# Substitutions in a nanobody against a BON domain-containing protein

The target is a BON domain-containing protein from a Gemmataceae bacterium.

Target sequence: MTLDTHECRIDPGCQEILDELEARVRNSLGGRLQDFRILRQDGCLILQGRATSYYVKQLAQHHVQACSELPVLANDIEVV

Starting nanobody, numbered sequentially along the chain: QVQLQESGGGLVQAGGSLRLSCAASGSISGIAAMGWYRQAPGKEREFVATILSSGRTSYADSVKGRFTISRDNAKNTVYLQMNSLKPEDTAVYYCAVFLPSEDDPFRQKLYWGQGTQVTVSS

Computed backbone of the complex, before any changes:
């Protein structure tokens, strides 16, 4: 399965932009990803949620990294 | 093994400039990001700036417009140009490097330098 990768640039430091990215990832993955959250902590991102597979967990991180200017420190999405 | 060598700190008057450098060496293949953090006496360590391997940058609000982060990929070195320095910028500045964890591909491991003192006198 080939992902459509869209280059996305997000203005720095805006919480509204993280909320928008959060919503975009939820919409992209639908029911395969539940309770998805992006936490901003000390200049880093931490991902949380529940995914149906490691592939979905990977996709969520890919989408965030494609759009974010902050590093993903940890992907804590649980595979259930 | 990752080694970080910071330099460029010192004493400067308010309004002045300093440039910090941090060279990374050792097992550093796959650096995802490099950055700067700082810790003033009696305060928690705080984010200053990061630069991703893609070249995207991010800054704390308190330093936007005054500080510029850059990197030289060939030298695996990150720089912090600090202009218009204020007394509140006084802190130990730490270089940070984000590398993929060997044990978990969904986590990064942070490596820290020993820190370099920046003191801005009024």

All structures and changes in binding here are computed predictions, untested by experiment.

## Trial 1: Positions 33, 99 and 108

The binder takes A to S at position 33, L to Q at position 99 and Q to Y at position 108. A33 in CDR1 rests on target P71. In CDR3, L99 has no stable contact, while Q108 lies against target L73 and shares a backbone hydrogen bond with it.

The variant comes out far behind in the prediction, so the starting nanobody remains the working design. No reliable pose emerges, and the loss cannot be assigned to one substitution.

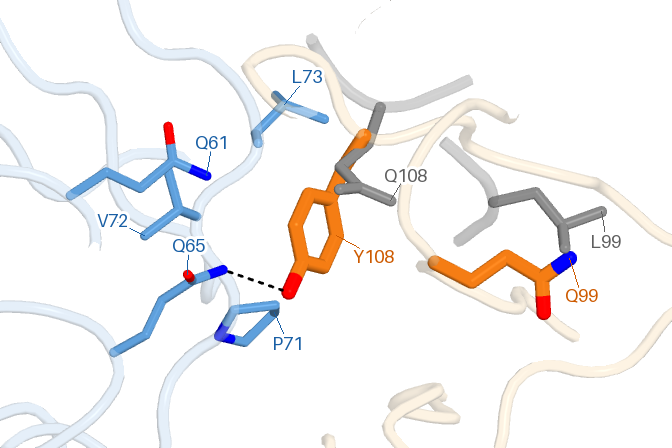
Substitutions at positions 99 and 108 near target Q65, P71 and L73, with old side chains gray, new ones orange and target residues blue. Throughout, dashed lines are the polar contacts of just the one model drawn; a bond that most other predictions lack is treated as absent in the text.

## Trial 2: Position 57

T to A at position 57 shortens a CDR2 residue that only grazes target E69.

The prediction is about level, and T57 stays. Alanine grazes the same residue, while binder R56 stops leaning on it. The threonine hydroxyl seems to contribute little.

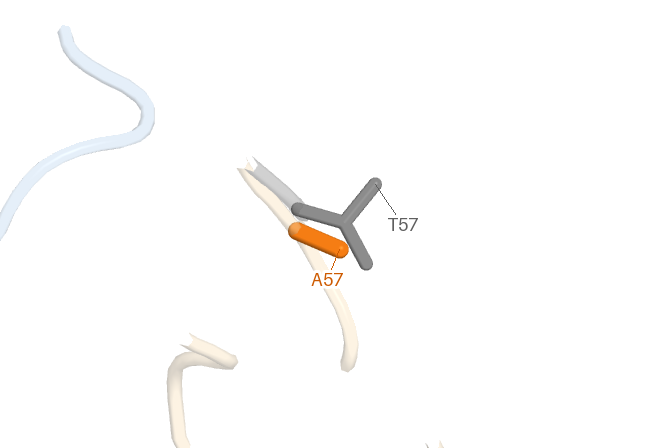
T to A at position 57, with no target residue close enough to draw.

## Trial 3: Positions 52, 98 and 106

This trial combines L to A at position 52, F to M at position 98 and F to Y at position 106. L52 in CDR2 covers target E69, L70 and P71. In CDR3, F98 meets target C44, P71 and L73, and F106 meets target Y54, K57, Q58 and N75.

By the model, the variant is far less likely to bind, and it is dropped. It cannot be placed with confidence. Three packing sites change together, so any could be responsible.

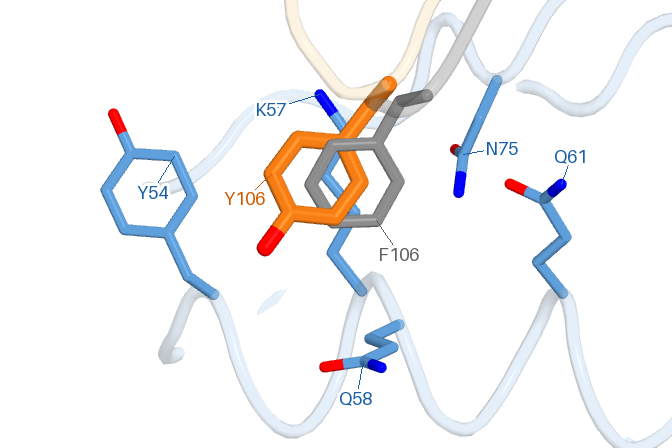
F to Y at position 106 among target Y54, K57, Q58 and N75.

## Trial 4: Position 57

T to R at position 57 puts a positive charge where threonine brushes target E69.

Predicted binding hardly moves, and T57 is retained. Arginine also just brushes the glutamate, forming no salt bridge. Since small and large replacements behave alike, this position probably lies outside the useful interface.

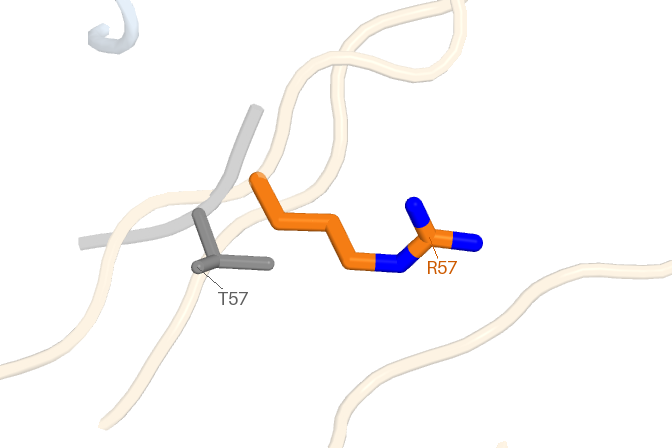
T to R at position 57, with no target residue within drawing range.

## Trial 5: Positions 98, 102 and 108

CDR3 receives F to I at position 98, E to P at position 102 and Q to Y at position 108. F98 touches target C44, P71 and L73, E102 has no regular partner, and Q108 pairs with target L73.

The combination falls behind in the prediction and is set aside. Y108 preserves the glutamine's contacts, but I98 reaches only target P71, which binder T50 no longer touches. Thinner packing or a loop constrained by proline might explain the loss.

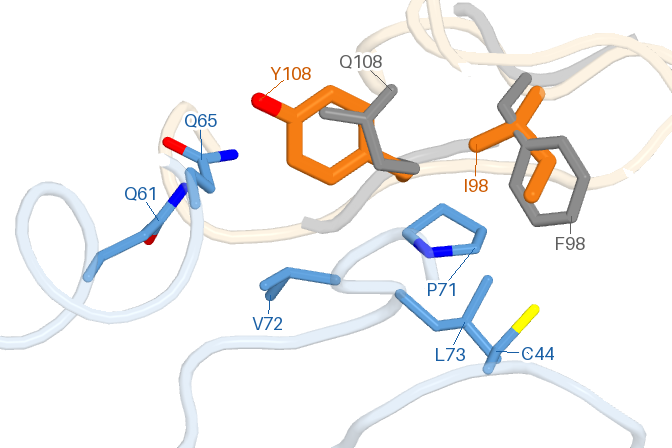
Substitutions at positions 98 and 108 beside target C44, Q65, P71 and L73.

## Trial 6: Position 56

R to D at position 56 reverses a charge in CDR2. The arginine hydrogen-bonds to the backbone of target A66 and S68 and leans on target E69.

Binding becomes less likely, by the model, so R56 stays. D56 holds no lasting contact, and binder D61 now sits near the like-charged target D11. Aspartate cannot donate hydrogen bonds to carbonyls at the end of the target's helix, a plausible cause.

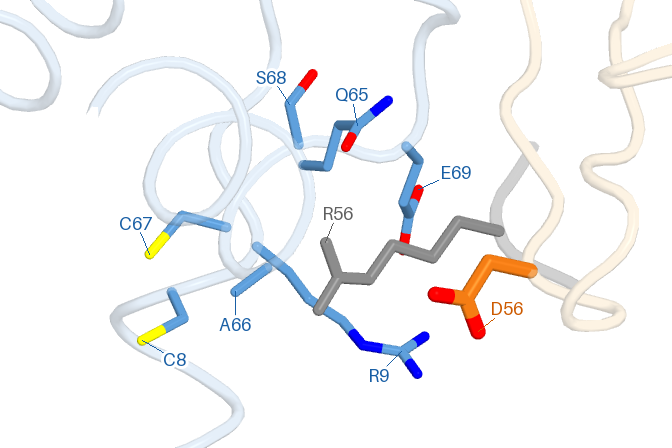
R to D at position 56 near target A66, C67, S68 and E69.

## Trial 7: Position 110

L to R at position 110 replaces a CDR3 residue with no consistent target contact.

This variant comes out ahead in the prediction and becomes the working design. R110 forms a salt bridge with target D42 and hydrogen-bonds to its backbone. These polar interactions apparently outweigh the loss of binder F47's packing against that aspartate.

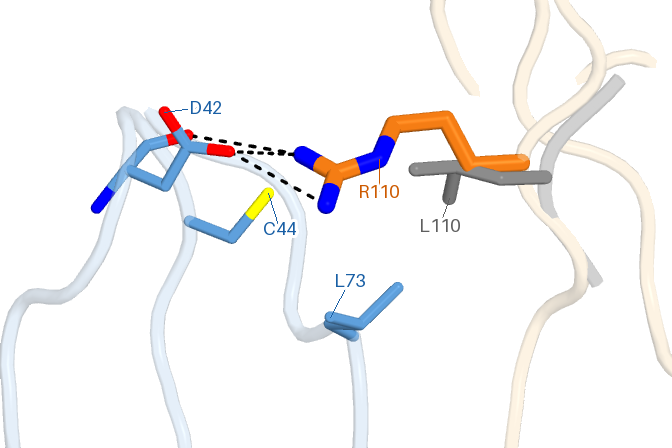
L to R at position 110 with target D42, C44 and L73.

## Trial 8: Position 56

R to F at position 56 exchanges the arginine bonded to target A66 and S68 for an aromatic ring.

The model rates it less likely to bind, and R56 is kept. F56 lies against target R9 and E69 but supplies no hydrogen bonds. Together with the aspartate result, this suggests that the site favors a donor.

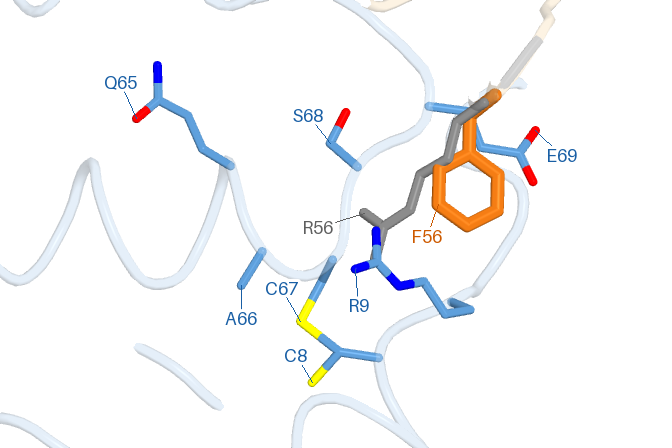
R to F at position 56 near target R9, A66, S68 and E69.

## Trial 9: Position 98

F to I at position 98, now alone, removes the ring touching target C44, P71 and L73.

The two designs roughly tie in the prediction, so F98 remains. I98 contacts only target P71, while binder Q108 gains a hydrogen bond to the backbone of target V72. Either that bond compensates or the ring's extra contacts matter little.

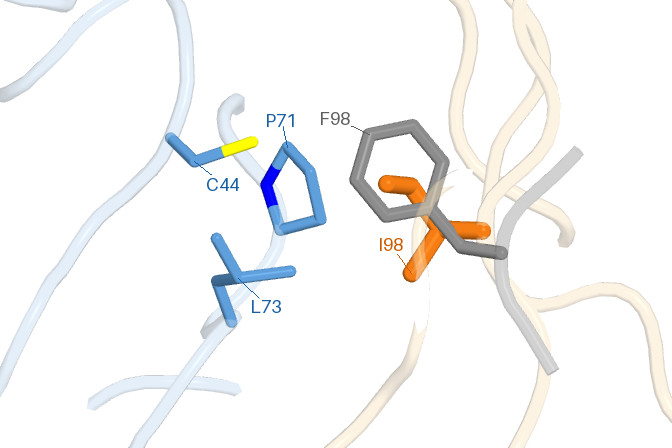
F to I at position 98 beside target C44, P71 and L73.

## Trial 10: Position 108

Q to G at position 108 strips the side chain from a residue whose backbone bonds to that of target L73.

Glycine comes out behind in the prediction and is not adopted. The backbone bond survives, but binder F98 loses touch with target L73. Glycine's flexibility may make this stretch of CDR3 harder to hold in place.

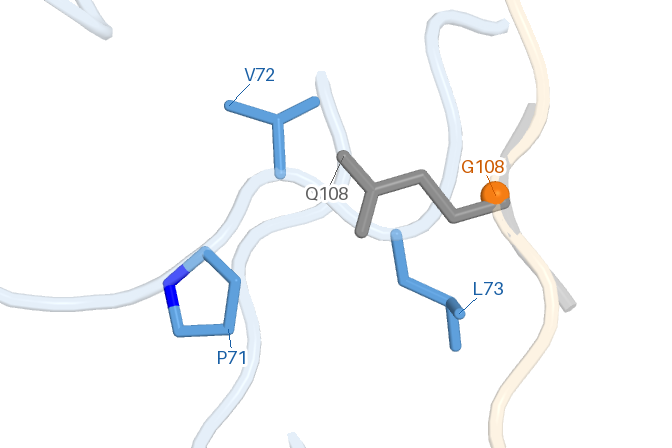
Q to G at position 108 alongside target P71, V72 and L73.

## Trial 11: Position 58

S to N at position 58 enlarges a CDR2 residue that sits against target P12, E69 and L70.

The variant is less likely to bind, by the model, and S58 stays. N58 retains target E69 and L70 but loses P12. The bulkier amide may fit less comfortably than serine's hydroxyl.

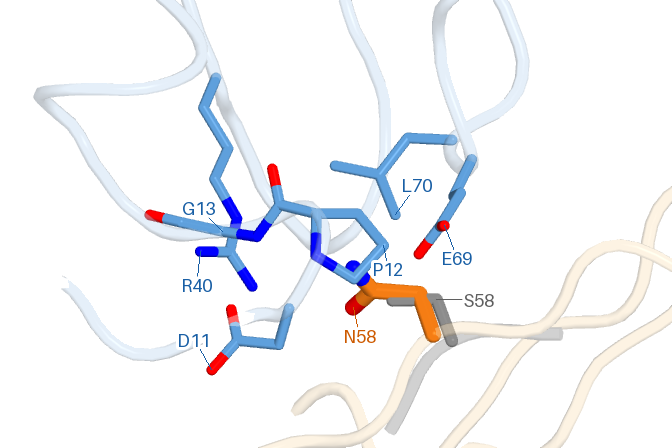
S to N at position 58 near target P12, E69 and L70.

## Trial 12: Positions 32, 101 and 108

The substitutions are A to Q at position 32, S to D at position 101 and Q to Y at position 108. Neither A32 in CDR1 nor S101 in CDR3 has a stable contact, while Q108 bonds to the backbone of target L73.

The set comes out ahead in the prediction, and all three enter the working design. Q32 hydrogen-bonds to target Q65 and the V72 backbone, and rests on target P71 and V72. Y108 also bonds to target Q65, and lies against target L73 while keeping the backbone pairing. D101 finds no steady partner, and binder R56 adds packing and a backbone bond with target C67.

The longer side chains at 32 and 108 plausibly help by reaching target Q65, although no substitution is isolated. Y108 also appears in two losing combinations, so its companions matter.

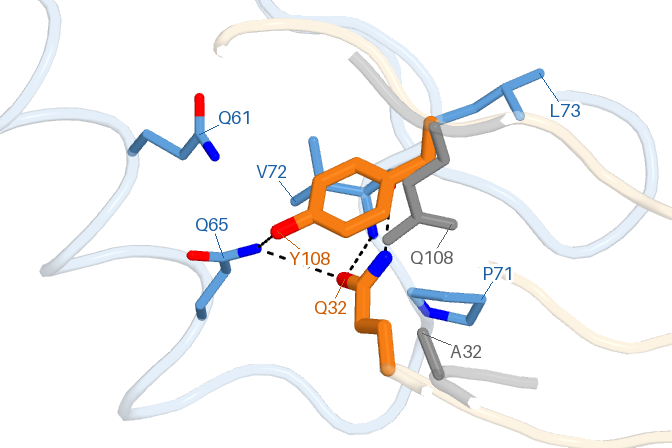
Substitutions at positions 32 and 108 around target Q65, P71, V72 and L73.

## Trial 13: Position 106

F to L at position 106 replaces a ring nestled against target Y54, K57, Q58 and N75. The backbones of binder F106 and target N75 also share a hydrogen bond.

The prediction puts leucine behind, so F106 stays. L106 still meets the three helix residues and adds target Q61, but loses target N75, while binder R107 leaves target A74. The ring probably spans helix and loop better.

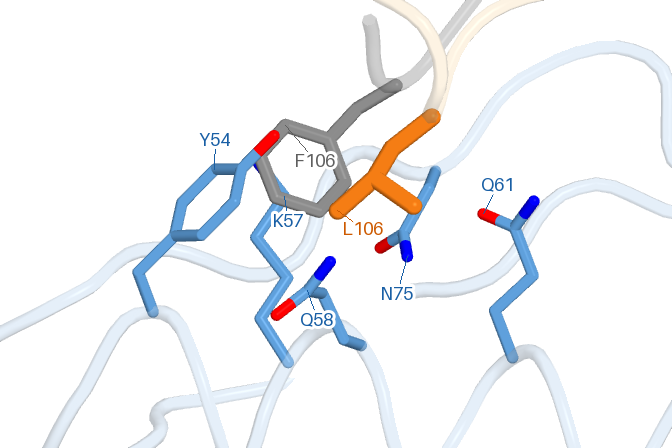
F to L at position 106 among target Y54, K57, Q58, Q61 and N75.

## Trial 14: Position 52

L to G at position 52 deletes the side chain covering target E69, L70 and P71.

By the model, binding is far less likely, and L52 is retained. G52 makes no persistent contact, and binder R56 loses its bond to target A66 and its packing against target C67. Leucine seems both to bury nonpolar surface and to position the rest of CDR2.

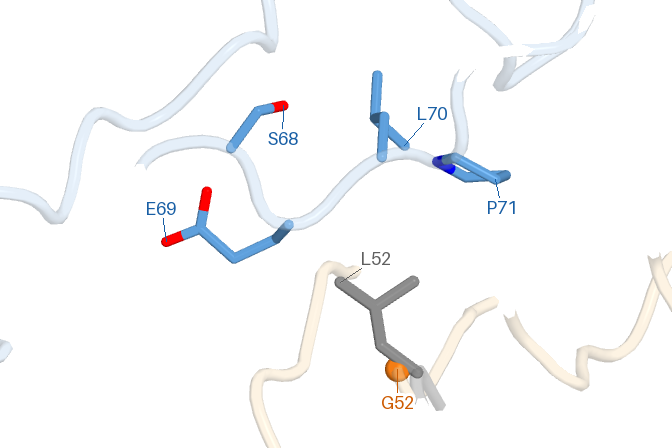
L to G at position 52 facing target E69, L70 and P71.

## Trial 15: Position 52

L to Y at position 52 puts a larger side chain where leucine meets target E69, L70 and P71.

Tyrosine lands far behind in the prediction and is discarded. Without a dependable pose, contacts offer no explanation, but the glycine and tyrosine results together suggest a site suited to leucine's size and shape.

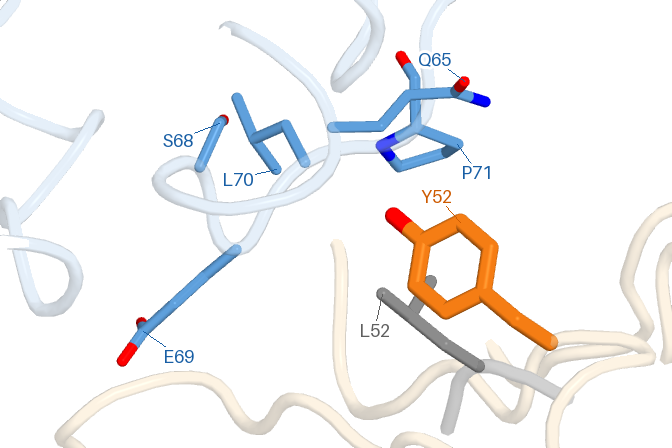
L to Y at position 52 near target Q65, E69, L70 and P71.

## Trial 16: Position 98

F to I at position 98 returns, now in a binder carrying Q32, D101 and Y108. The ring still touches target C44, P71 and L73.

The variant is more likely to bind, by the model, and becomes the working design. I98 touches only target P71, and binder R107 loses target A74, so the contacts do not explain the gain. Given the tie in trial 9, isoleucine may suit the altered loops around it.

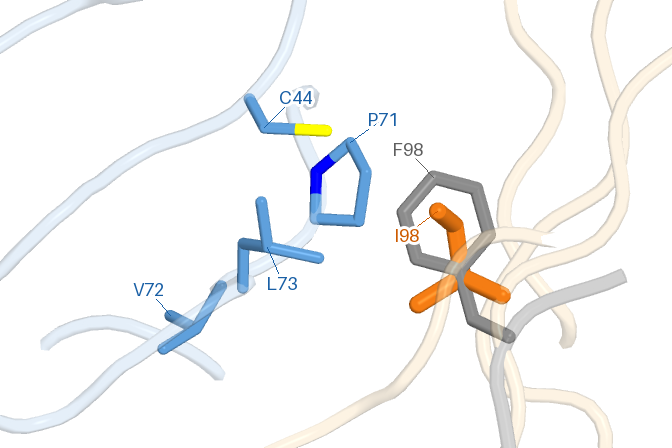
F to I at position 98 with target C44, P71, V72 and L73.

## Trial 17: Positions 56, 106 and 107

This trial joins R to K at position 56, F to L at position 106 and R to H at position 107. R56 bonds to the backbone of target A66, C67 and S68, F106 bridges the target's helix and N75, and R107 forms a salt bridge with target D76.

The trio comes out far behind in the prediction and is dropped, with no trustworthy pose. L106 is already unfavorable alone. Lysine's more limited hydrogen bonding and histidine's usual lack of charge may add to the cost.

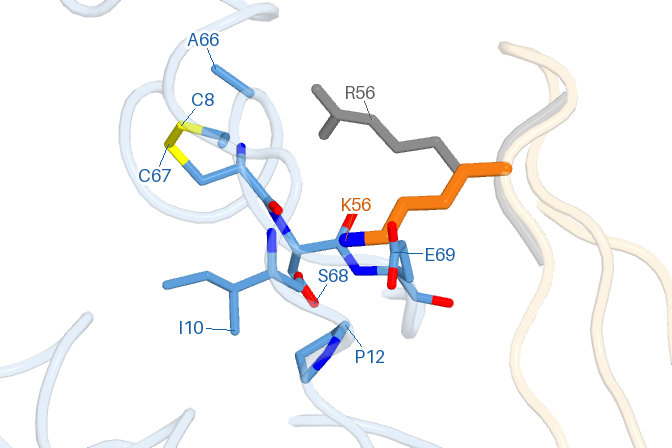
R to K at position 56, overlaid on the earlier design's pose, near target A66, C67, S68 and E69.

## Trial 18: Position 98

I to L at position 98 moves the branch point of a side chain resting on target P71.

The model finds this variant far less likely to bind, so I98 stays. L98 adds target L73, and binder R107 regains target A74. However, binder Q32 and Y108 lose their bonds to target Q65, and Q32 its bond to target V72. Because both phenylalanine and isoleucine allow those bonds, leucine's shape is a likelier cause than its size.

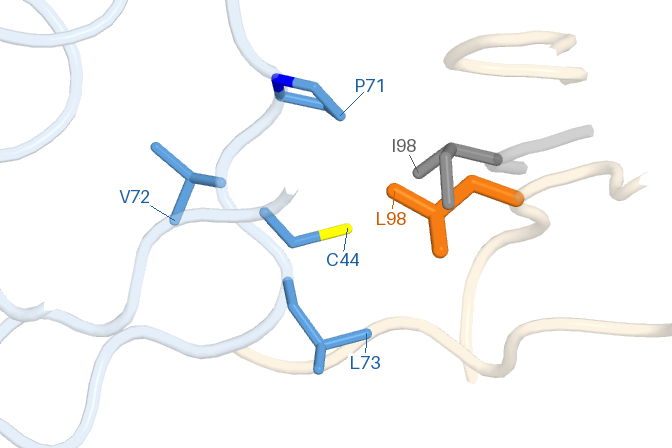
I to L at position 98 beside target C44, P71, V72 and L73.

## What the predictions favor

The best design comes from trial 16 and carries Q32, I98, D101, Y108 and R110. It is far ahead of the start in the prediction, with a confidently modelled interface.

Final sequence: QVQLQESGGGLVQAGGSLRLSCAASGSISGIQAMGWYRQAPGKEREFVATILSSGRTSYADSVKGRFTISRDNAKNTVYLQMNSLKPEDTAVYYCAVILPDEDDPFRYKRYWGQGTQVTVSS

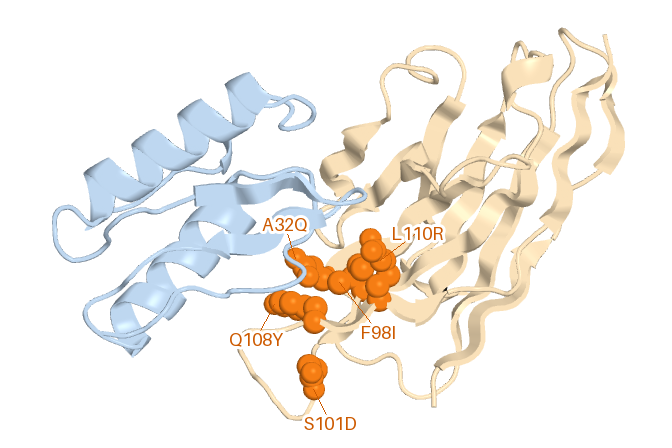
The final complex, with the target pale blue, the binder pale orange and side chains that differ from the start as orange spheres.

The predictions favor closely fitted nonpolar side chains around target P71, supplied by binder A33, L52 and I98, with a small S58 beside target E69 and L70. An aromatic F106 links the target's helix to its N75.

Polar groups surround this packing. Binder R56 donates hydrogen bonds to the target backbone from A66 to S68, binder Y37 and R110 engage target D42, and binder R107 pairs with target D76. Binder Q32 and Y108, favored as part of a set, share target Q65.

The substitutions to avoid, by the model, are glycine or tyrosine at 52, aspartate or phenylalanine at 56, asparagine at 58, leucine at 98 or 106, and glycine at 108. On this target, extra packing appears to be a poor trade when it costs hydrogen bonds.